The binder covered a largely helical surface of an acetyltransferase from Streptococcus, where aromatic and aliphatic side chains lay among acidic ones, bordered by loops and strands. It was a minibinder of 65 residues, and it met this surface with its N-terminal loop and its first and third helices.

Target sequence: MIELREISDENFHDCLHIDSGISKEDYVDSVEFSLAEAWSLRPFSHPKAIYNGMDLIGYVSLYCKDRNGEIINFVIDKQYQGKELGRKAVEVCIDYLQTEHSVTQISLPVHEKHLEARKFWKKLGFQESNNIEDDYIFMRRIL

Starting binder: RRLILSIDEIIDNAGEIVEERFAEDPELAEELLARLREAQAAKDGPDAEERYKEAFYAVFQAFLQ

A model of the two together, with the target as the first chain:
Amino acid sequence: MIELREISDENFHDCLHIDSGISKEDYVDSVEFSLAEAWSLRPFSHPKAIYNGMDLIGYVSLYCKDRNGEIINFVIDKQYQGKELGRKAVEVCIDYLQTEHSVTQISLPVHEKHLEARKFWKKLGFQESNNIEDDYIFMRRIL
Amino acid sequence: RRLILSIDEIIDNAGEIVEERFAEDPELAEELLARLREAQAAKDGPDAEERYKEAFYAVFQAFLQ
Repeated sequence: MIELREISDENFHDCLHIDSGISKEDYVDSVEFSLAEAWSLRPFSHPKAIYNGMDLIGYVSLYCKDRNGEIINFVIDKQYQGKELGRKAVEVCIDYLQTEHSVTQISLPVHEKHLEARKFWKKLGFQESNNIEDDYIFMRRIL
Repeated sequence: RRLILSIDEIIDNAGEIVEERFAEDPELAEELLARLREAQAAKDGPDAEERYKEAFYAVFQAFLQ
């Protein structure tokens, strides 16, 4: 059962060692920077640890303001990839944003060269927009 | 690239949070602020990313206790 949990002193260290298996050139690999940004964006940011039962499988920073949500730095540890866990984790994130924060649309940026991520989000109902900033394409889903 | 805030904005905000959270422990607050300032001062150097990670790690560890 996939669930989102608060980041605490019990899981903090393990969260920082989540390894996407993607090169250091991909910003998603830096959970430290994502957490630091989330602190700066209080109270609109909601950094979460992603669990499957007792297993820490990933990290996500969620942002919501004025019924608009954003999924930032979503990462699943490489040992848990390819098991449909990523899709289920995104569904839980969407439900959290809708239920806890009344979000009506979600956006996220994806690097234009990260073709597998673009395919992943498309399969989850996100559509690529014509909004491109610094080689990132914004993808959106209306809820 | 990244999104909403520059690294300088993130550092400045982290410093404010440290000062507020550790107002009752000025020696720890000073240590954490010094780590943040040293990382910011070295931002154009070859190890900038690692320095930021080390500073943020120290701050996060202190906050979560």

At the outset, binder helix 1 lay against target A36, E37, W39, S40 and R42, while helix 3 stretched from target F33 across to F12. All structures and outcomes here were computed predictions, not measurements.

## Candidate 1: positions 4 and 14

There was reason to expect that I to M at position 4, with A to L at position 14, made binding much stronger. In the binder's loop, I4 had only grazed the target, whereas the longer, flexible M4 rested against target E37, Y63 and I72 and formed a backbone hydrogen bond to E37. On helix 1, L14 reached target A36, W39 and S40, where alanine had made no lasting contact. Either edit could have supplied the gain, and both entered the working design.

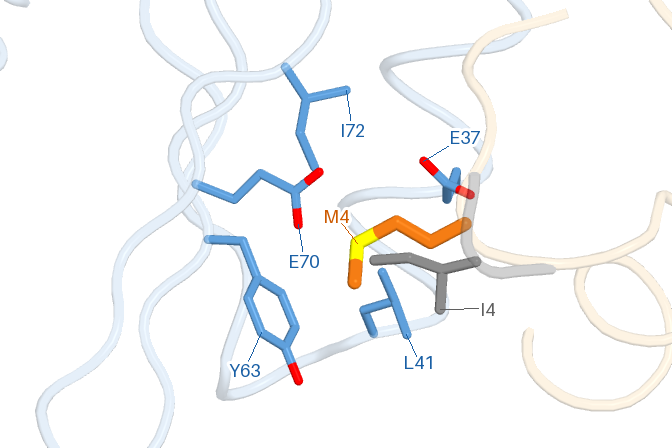
I to M at position 4, with the old side chain gray, the new one orange, and target E37, L41, Y63, E70 and I72 blue. The close-ups each come from a single predicted structure, whose polar contacts are dashed; some don't hold up in repeat predictions, and the text doesn't count them.

## Candidate 2: position 60

My guess from the prediction was that F to L at position 60 strengthened binding. This helix 3 residue kept its contacts with target F12, L35, A36 and W39 and gave up the one with E32. Leucine may have fitted that hydrophobic patch more comfortably than a rigid ring. The edit was kept.

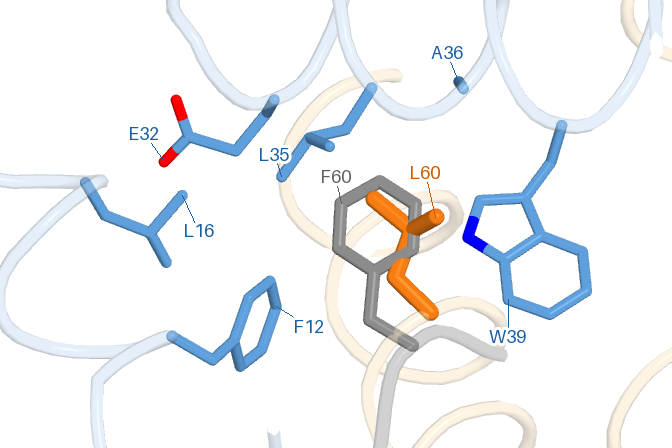
F to L at position 60, among target F12, L16, E32, L35, A36 and W39.

## Candidate 3: positions 1 and 53

The variant with R to S at position 1 and K to W at position 53 was predicted to bind more weakly than the working design. Binder residue 1 only skimmed the target in either form. On helix 3, W53 gained a hydrogen bond to target E32 but lost the lysine's contact with F33, as did binder E49. Less coverage of that ring may have mattered, though the edits were not separated. Neither was kept.

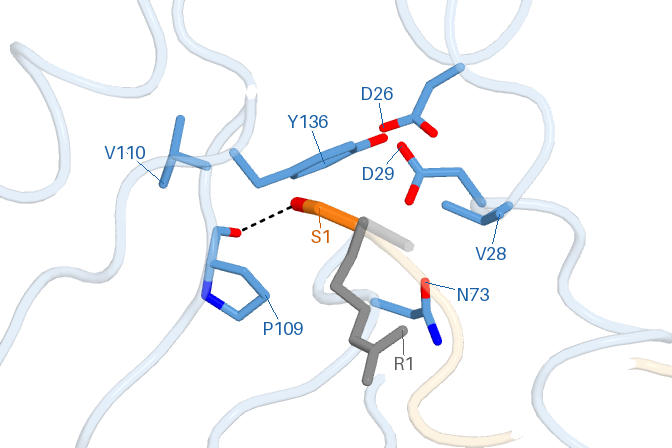
R to S at position 1, near target V28, D29, N73, P109 and Y136.

## Candidate 4: positions 4 and 56

Much weaker binding was to be expected from M to G at position 4 with F to Y at position 56. Lacking a side chain, G4 lost the methionine's hold on target E37, L41, Y63 and I72, and neighbouring binder R2 and L3 also shed contacts. On helix 3, Y56 still touched target F33 and A36, although retained contacts do not prove an edit harmless. Both edits were dropped.

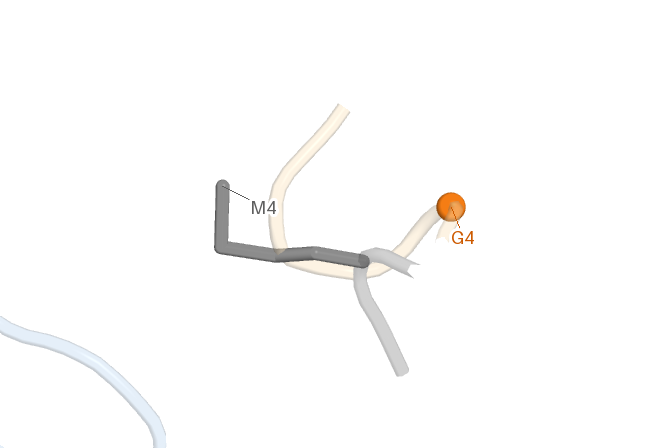
M to G at position 4, with the old binder laid onto the new pose and no target residue near enough to draw.

## Candidate 5: positions 49 and 64

My reading of the prediction was that E to D at position 49, with L to V at position 64, weakened binding. Both shortened side chains on helix 3. D49 scarcely reached target F33, on which the glutamate had rested, and V64 traded target I7 for W39 while keeping S8, D9 and F12. Lost reach at either site could have been responsible, and the working design stood.

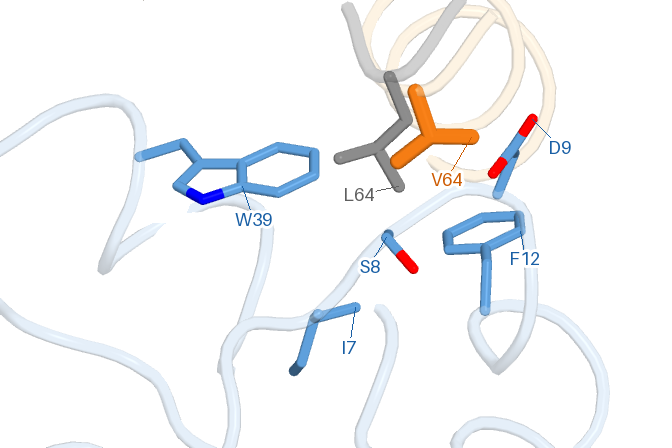
L to V at position 64, beside target I7, S8, D9, F12 and W39.

## Candidate 6: position 53

The variant with K to L at position 53 was modelled as a weaker binder than the working design. Leucine touched target E32 and F33 just as lysine had. Lysine, however, offers a positive charge as well as a hydrocarbon stem, which plausibly suited the acidic E32, although no salt bridge between them appeared. K53 stayed.

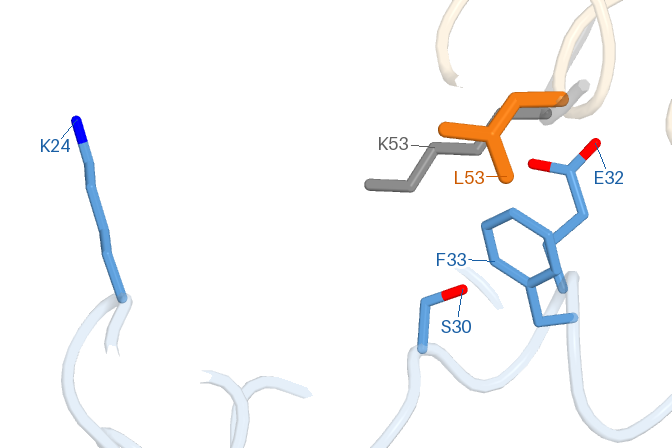
K to L at position 53, with target K24, S30, E32 and F33.

## Candidate 7: positions 56 and 64

There was reason to expect that F to V at position 56, with L to Q at position 64, made binding weaker. The smaller V56 kept target F33 and picked up E32 but no longer reached A36. The polar Q64 kept target D9 and F12 and lost I7 and S8. Each edit thus surrendered a hydrophobic partner, a possible cause of the decline, and neither was carried forward.

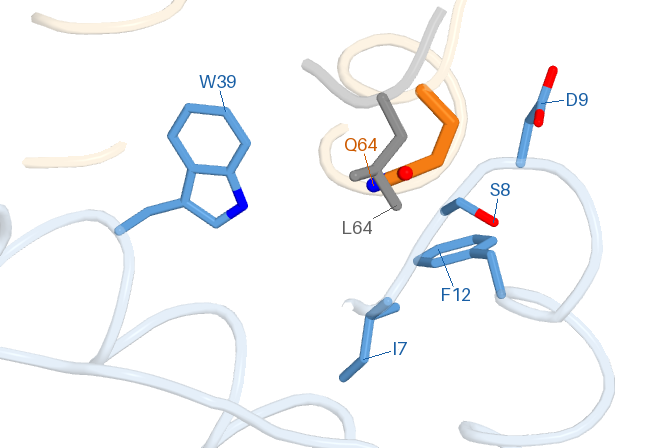
L to Q at position 64, beside target I7, S8, D9, F12 and W39.

## Candidate 8: position 4

Going by the prediction, I judged that M to L at position 4 weakened binding. Leucine preserved the backbone hydrogen bond to target E37 and the packing against E37, L41, Y63 and I72, so its contacts did not explain the result. Perhaps unbranched methionine followed this surface better than branched leucine or isoleucine. M4 remained.

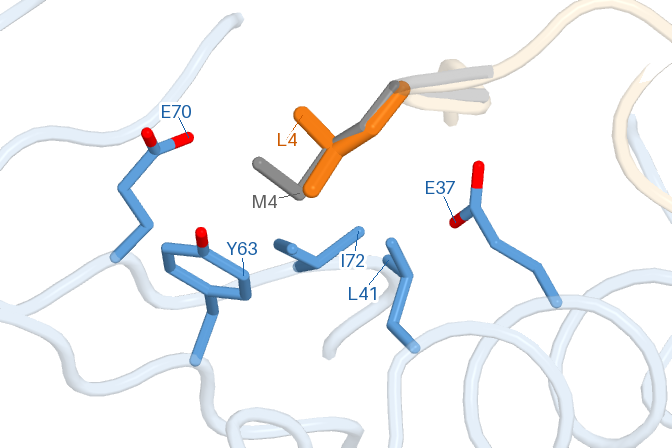
M to L at position 4, against target E37, L41, Y63, E70 and I72.

## Candidate 9: positions 21 and 56

The variant with R to W at position 21 and F to D at position 56 was computed to be a far weaker binder. On helix 1, W21 settled against target W39 and R42, where arginine had merely brushed W39. D56 kept target A36 but lost F33, and it brought a negative charge near target E32. That looked the likelier culprit, though the pair could not prove it. Both edits were discarded.

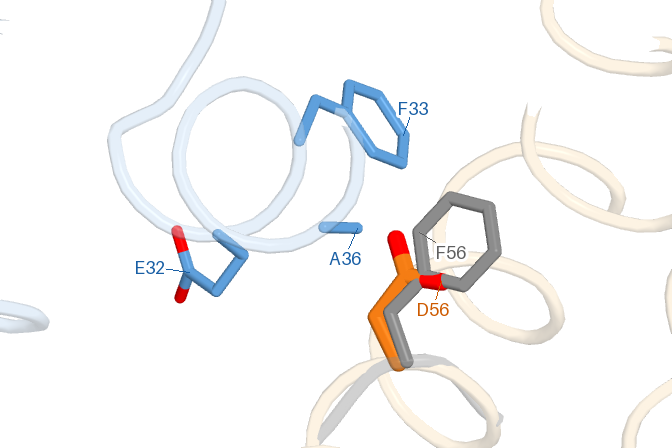
F to D at position 56, facing target E32, F33 and A36.

## Candidate 10: position 56

F to R at position 56 was expected to make binding much weaker. The binder could no longer be placed reliably on the target, leaving no new contacts to interpret. Phenylalanine had lain against target F33 and A36, an apolar spot that probably could not accommodate a charged group. The edit was rejected.

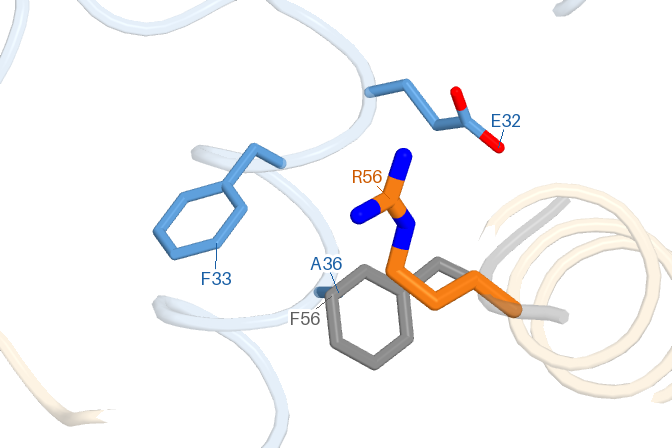
F to R at position 56, with target E32, F33 and A36.

## Candidate 11: position 56

My guess from the modelling was that F to Y at position 56 greatly weakened binding. Tyrosine retained target F33 and A36 and added E32, while binder L14 slipped off A36. These shifts hardly explained so large a loss, but burying a hydroxyl without a hydrogen-bond partner might. The result also showed that candidate 4 could not be blamed on glycine alone. F56 stayed.

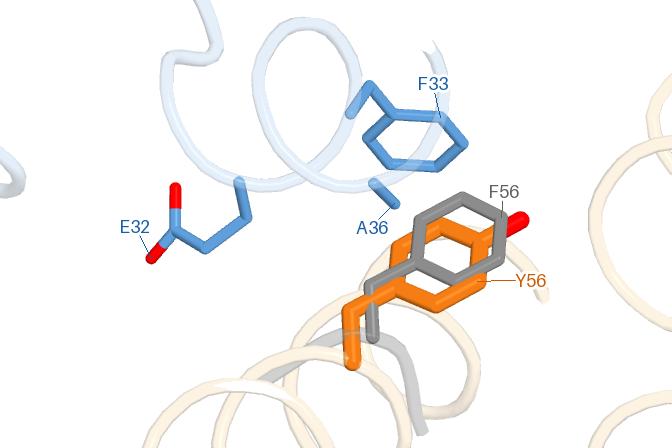
F to Y at position 56, next to target E32, F33 and A36.

## Candidate 12: position 57

The variant with Y to A at position 57 was predicted to be a stronger binder than the working design. On helix 3, tyrosine had leaned on target F12 and L16, which alanine hardly reached. Elsewhere, binder L5 gained target E37, K53 gained S30 and F56 gained E32, although binder N13 lost its hydrogen bond to target S40 and L14 lost A36. Removing the bulky ring may have let the binder seat itself better. A57 joined the working design.

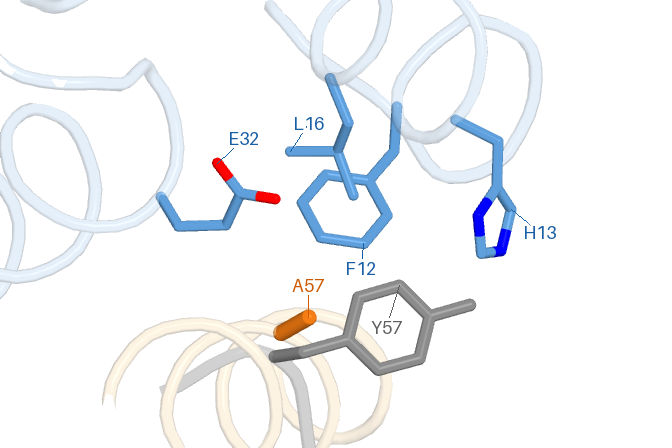
Y to A at position 57, near target F12, H13, L16 and E32.

## Candidate 13: positions 5 and 10

There was reason to expect far weaker binding from L to V at position 5 with I to N at position 10. Binder L5 had held the loop against target E37 and L41, and I10 on helix 1 had covered target A36 and E37. No trustworthy arrangement emerged for the variant. Shortening one hydrophobic residue, making the other polar, or both may have unseated this region, and neither edit was kept.

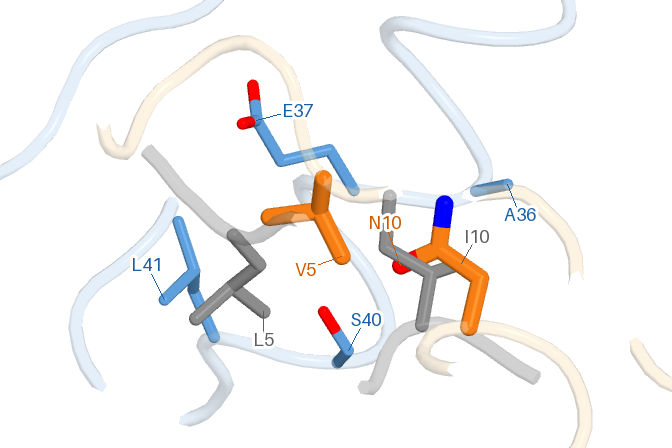
L to V at position 5 and I to N at position 10, with target A36, E37, S40 and L41.

## Candidate 14: position 60

I took the prediction to mean that L to F at position 60 sharply weakened binding. The restored ring touched target E32 again, in addition to F12, L35, A36 and W39. However, binder L3, L5 and Q61 lost contact with target D29, E37 and F12, respectively, suggesting that the extra bulk disturbed the wider fit. This agreed with candidate 2, and L60 remained.

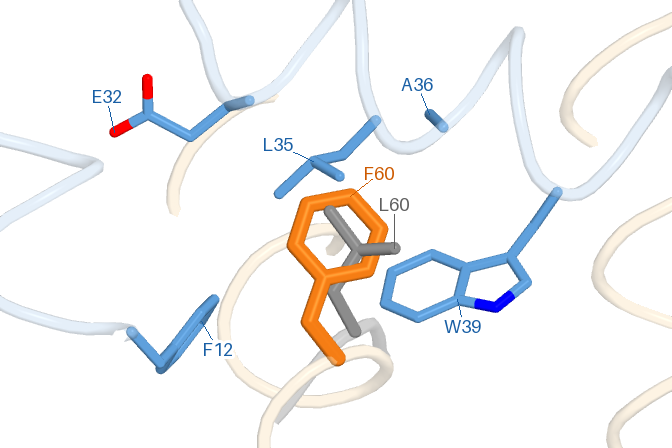
L to F at position 60, among target F12, E32, L35, A36 and W39.

## Candidate 15: position 53

The variant with K to L at position 53, now alongside binder A57, was again a weaker binder in the prediction. Leucine kept target E32 and F33 but missed S30, which lysine had reached. The long, charged side chain seemed better matched to this partly polar site, and it was retained.

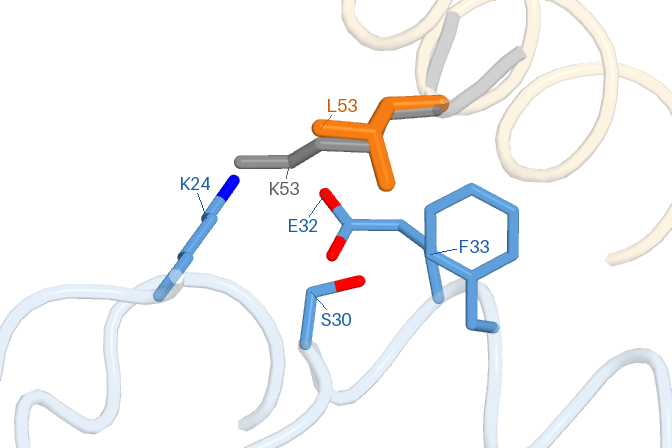
K to L at position 53, near target K24, S30, E32 and F33.

## Candidate 16: position 7

I to W at position 7 could be expected to make binding weaker. From binder helix 1, either side chain rested on target F33, so the contacts offered no explanation. The larger ring found no additional partner, and the working design kept isoleucine.

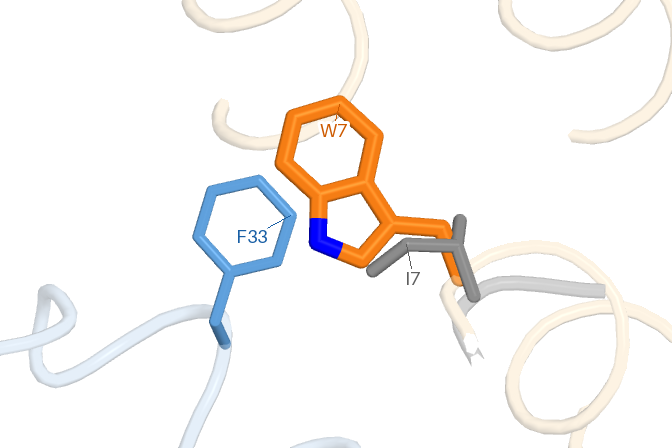
I to W at binder position 7, beside target F33.

## Candidate 17: positions 3 and 60

My guess from the computation was that L to S at position 3, with L to P at position 60, greatly weakened binding. In the loop, S3 touched target F33 in place of D29 and E37. P60 kept only target A36, losing F12, L35 and W39, and proline also tends to disrupt a helix because it lacks a backbone NH. Either edit may have contributed, and both were dropped.

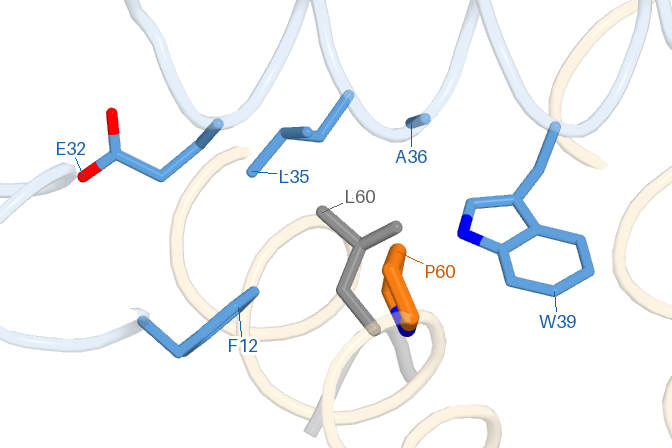
L to P at position 60, with target F12, E32, L35, A36 and W39.

## The resulting design

The best design was candidate 12, predicted to bind far more strongly than the start. It carried I to M at position 4, A to L at position 14, Y to A at position 57 and F to L at position 60.

Final binder: RRLMLSIDEIIDNLGEIVEERFAEDPELAEELLARLREAQAAKDGPDAEERYKEAFAAVLQAFLQ

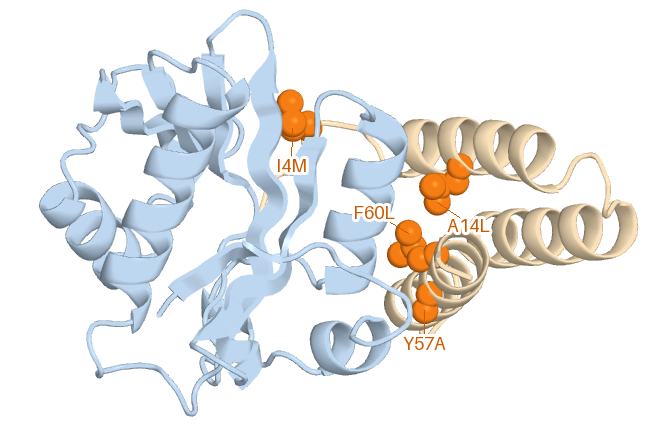
The whole final complex, with the target pale blue, the binder pale orange and the side chains that differ from the start as orange spheres.

In the binder's loop, the predictions favored methionine at position 4, reaching target L41, Y63 and I72, with backbone hydrogen bonds from positions 4 and 5 to target E37. They also favored keeping the aliphatic binder residues L5, I7 and I10, although L5 and I10 were tested only together. Binder L14 was never isolated and had no steady target contact at the end.

On binder helix 3, they favored lysine at 53 beside target E32, an apolar phenylalanine at 56 against target F33 and A36, a small residue at 57, and leucine at 60 among target F12, L35 and W39. Support for glutamate at 49 and leucine at 64 came only from paired edits. The main things to avoid were a hydroxyl or charge at 56, aromatic bulk at 7, 57 or 60, and probably proline within helix 3.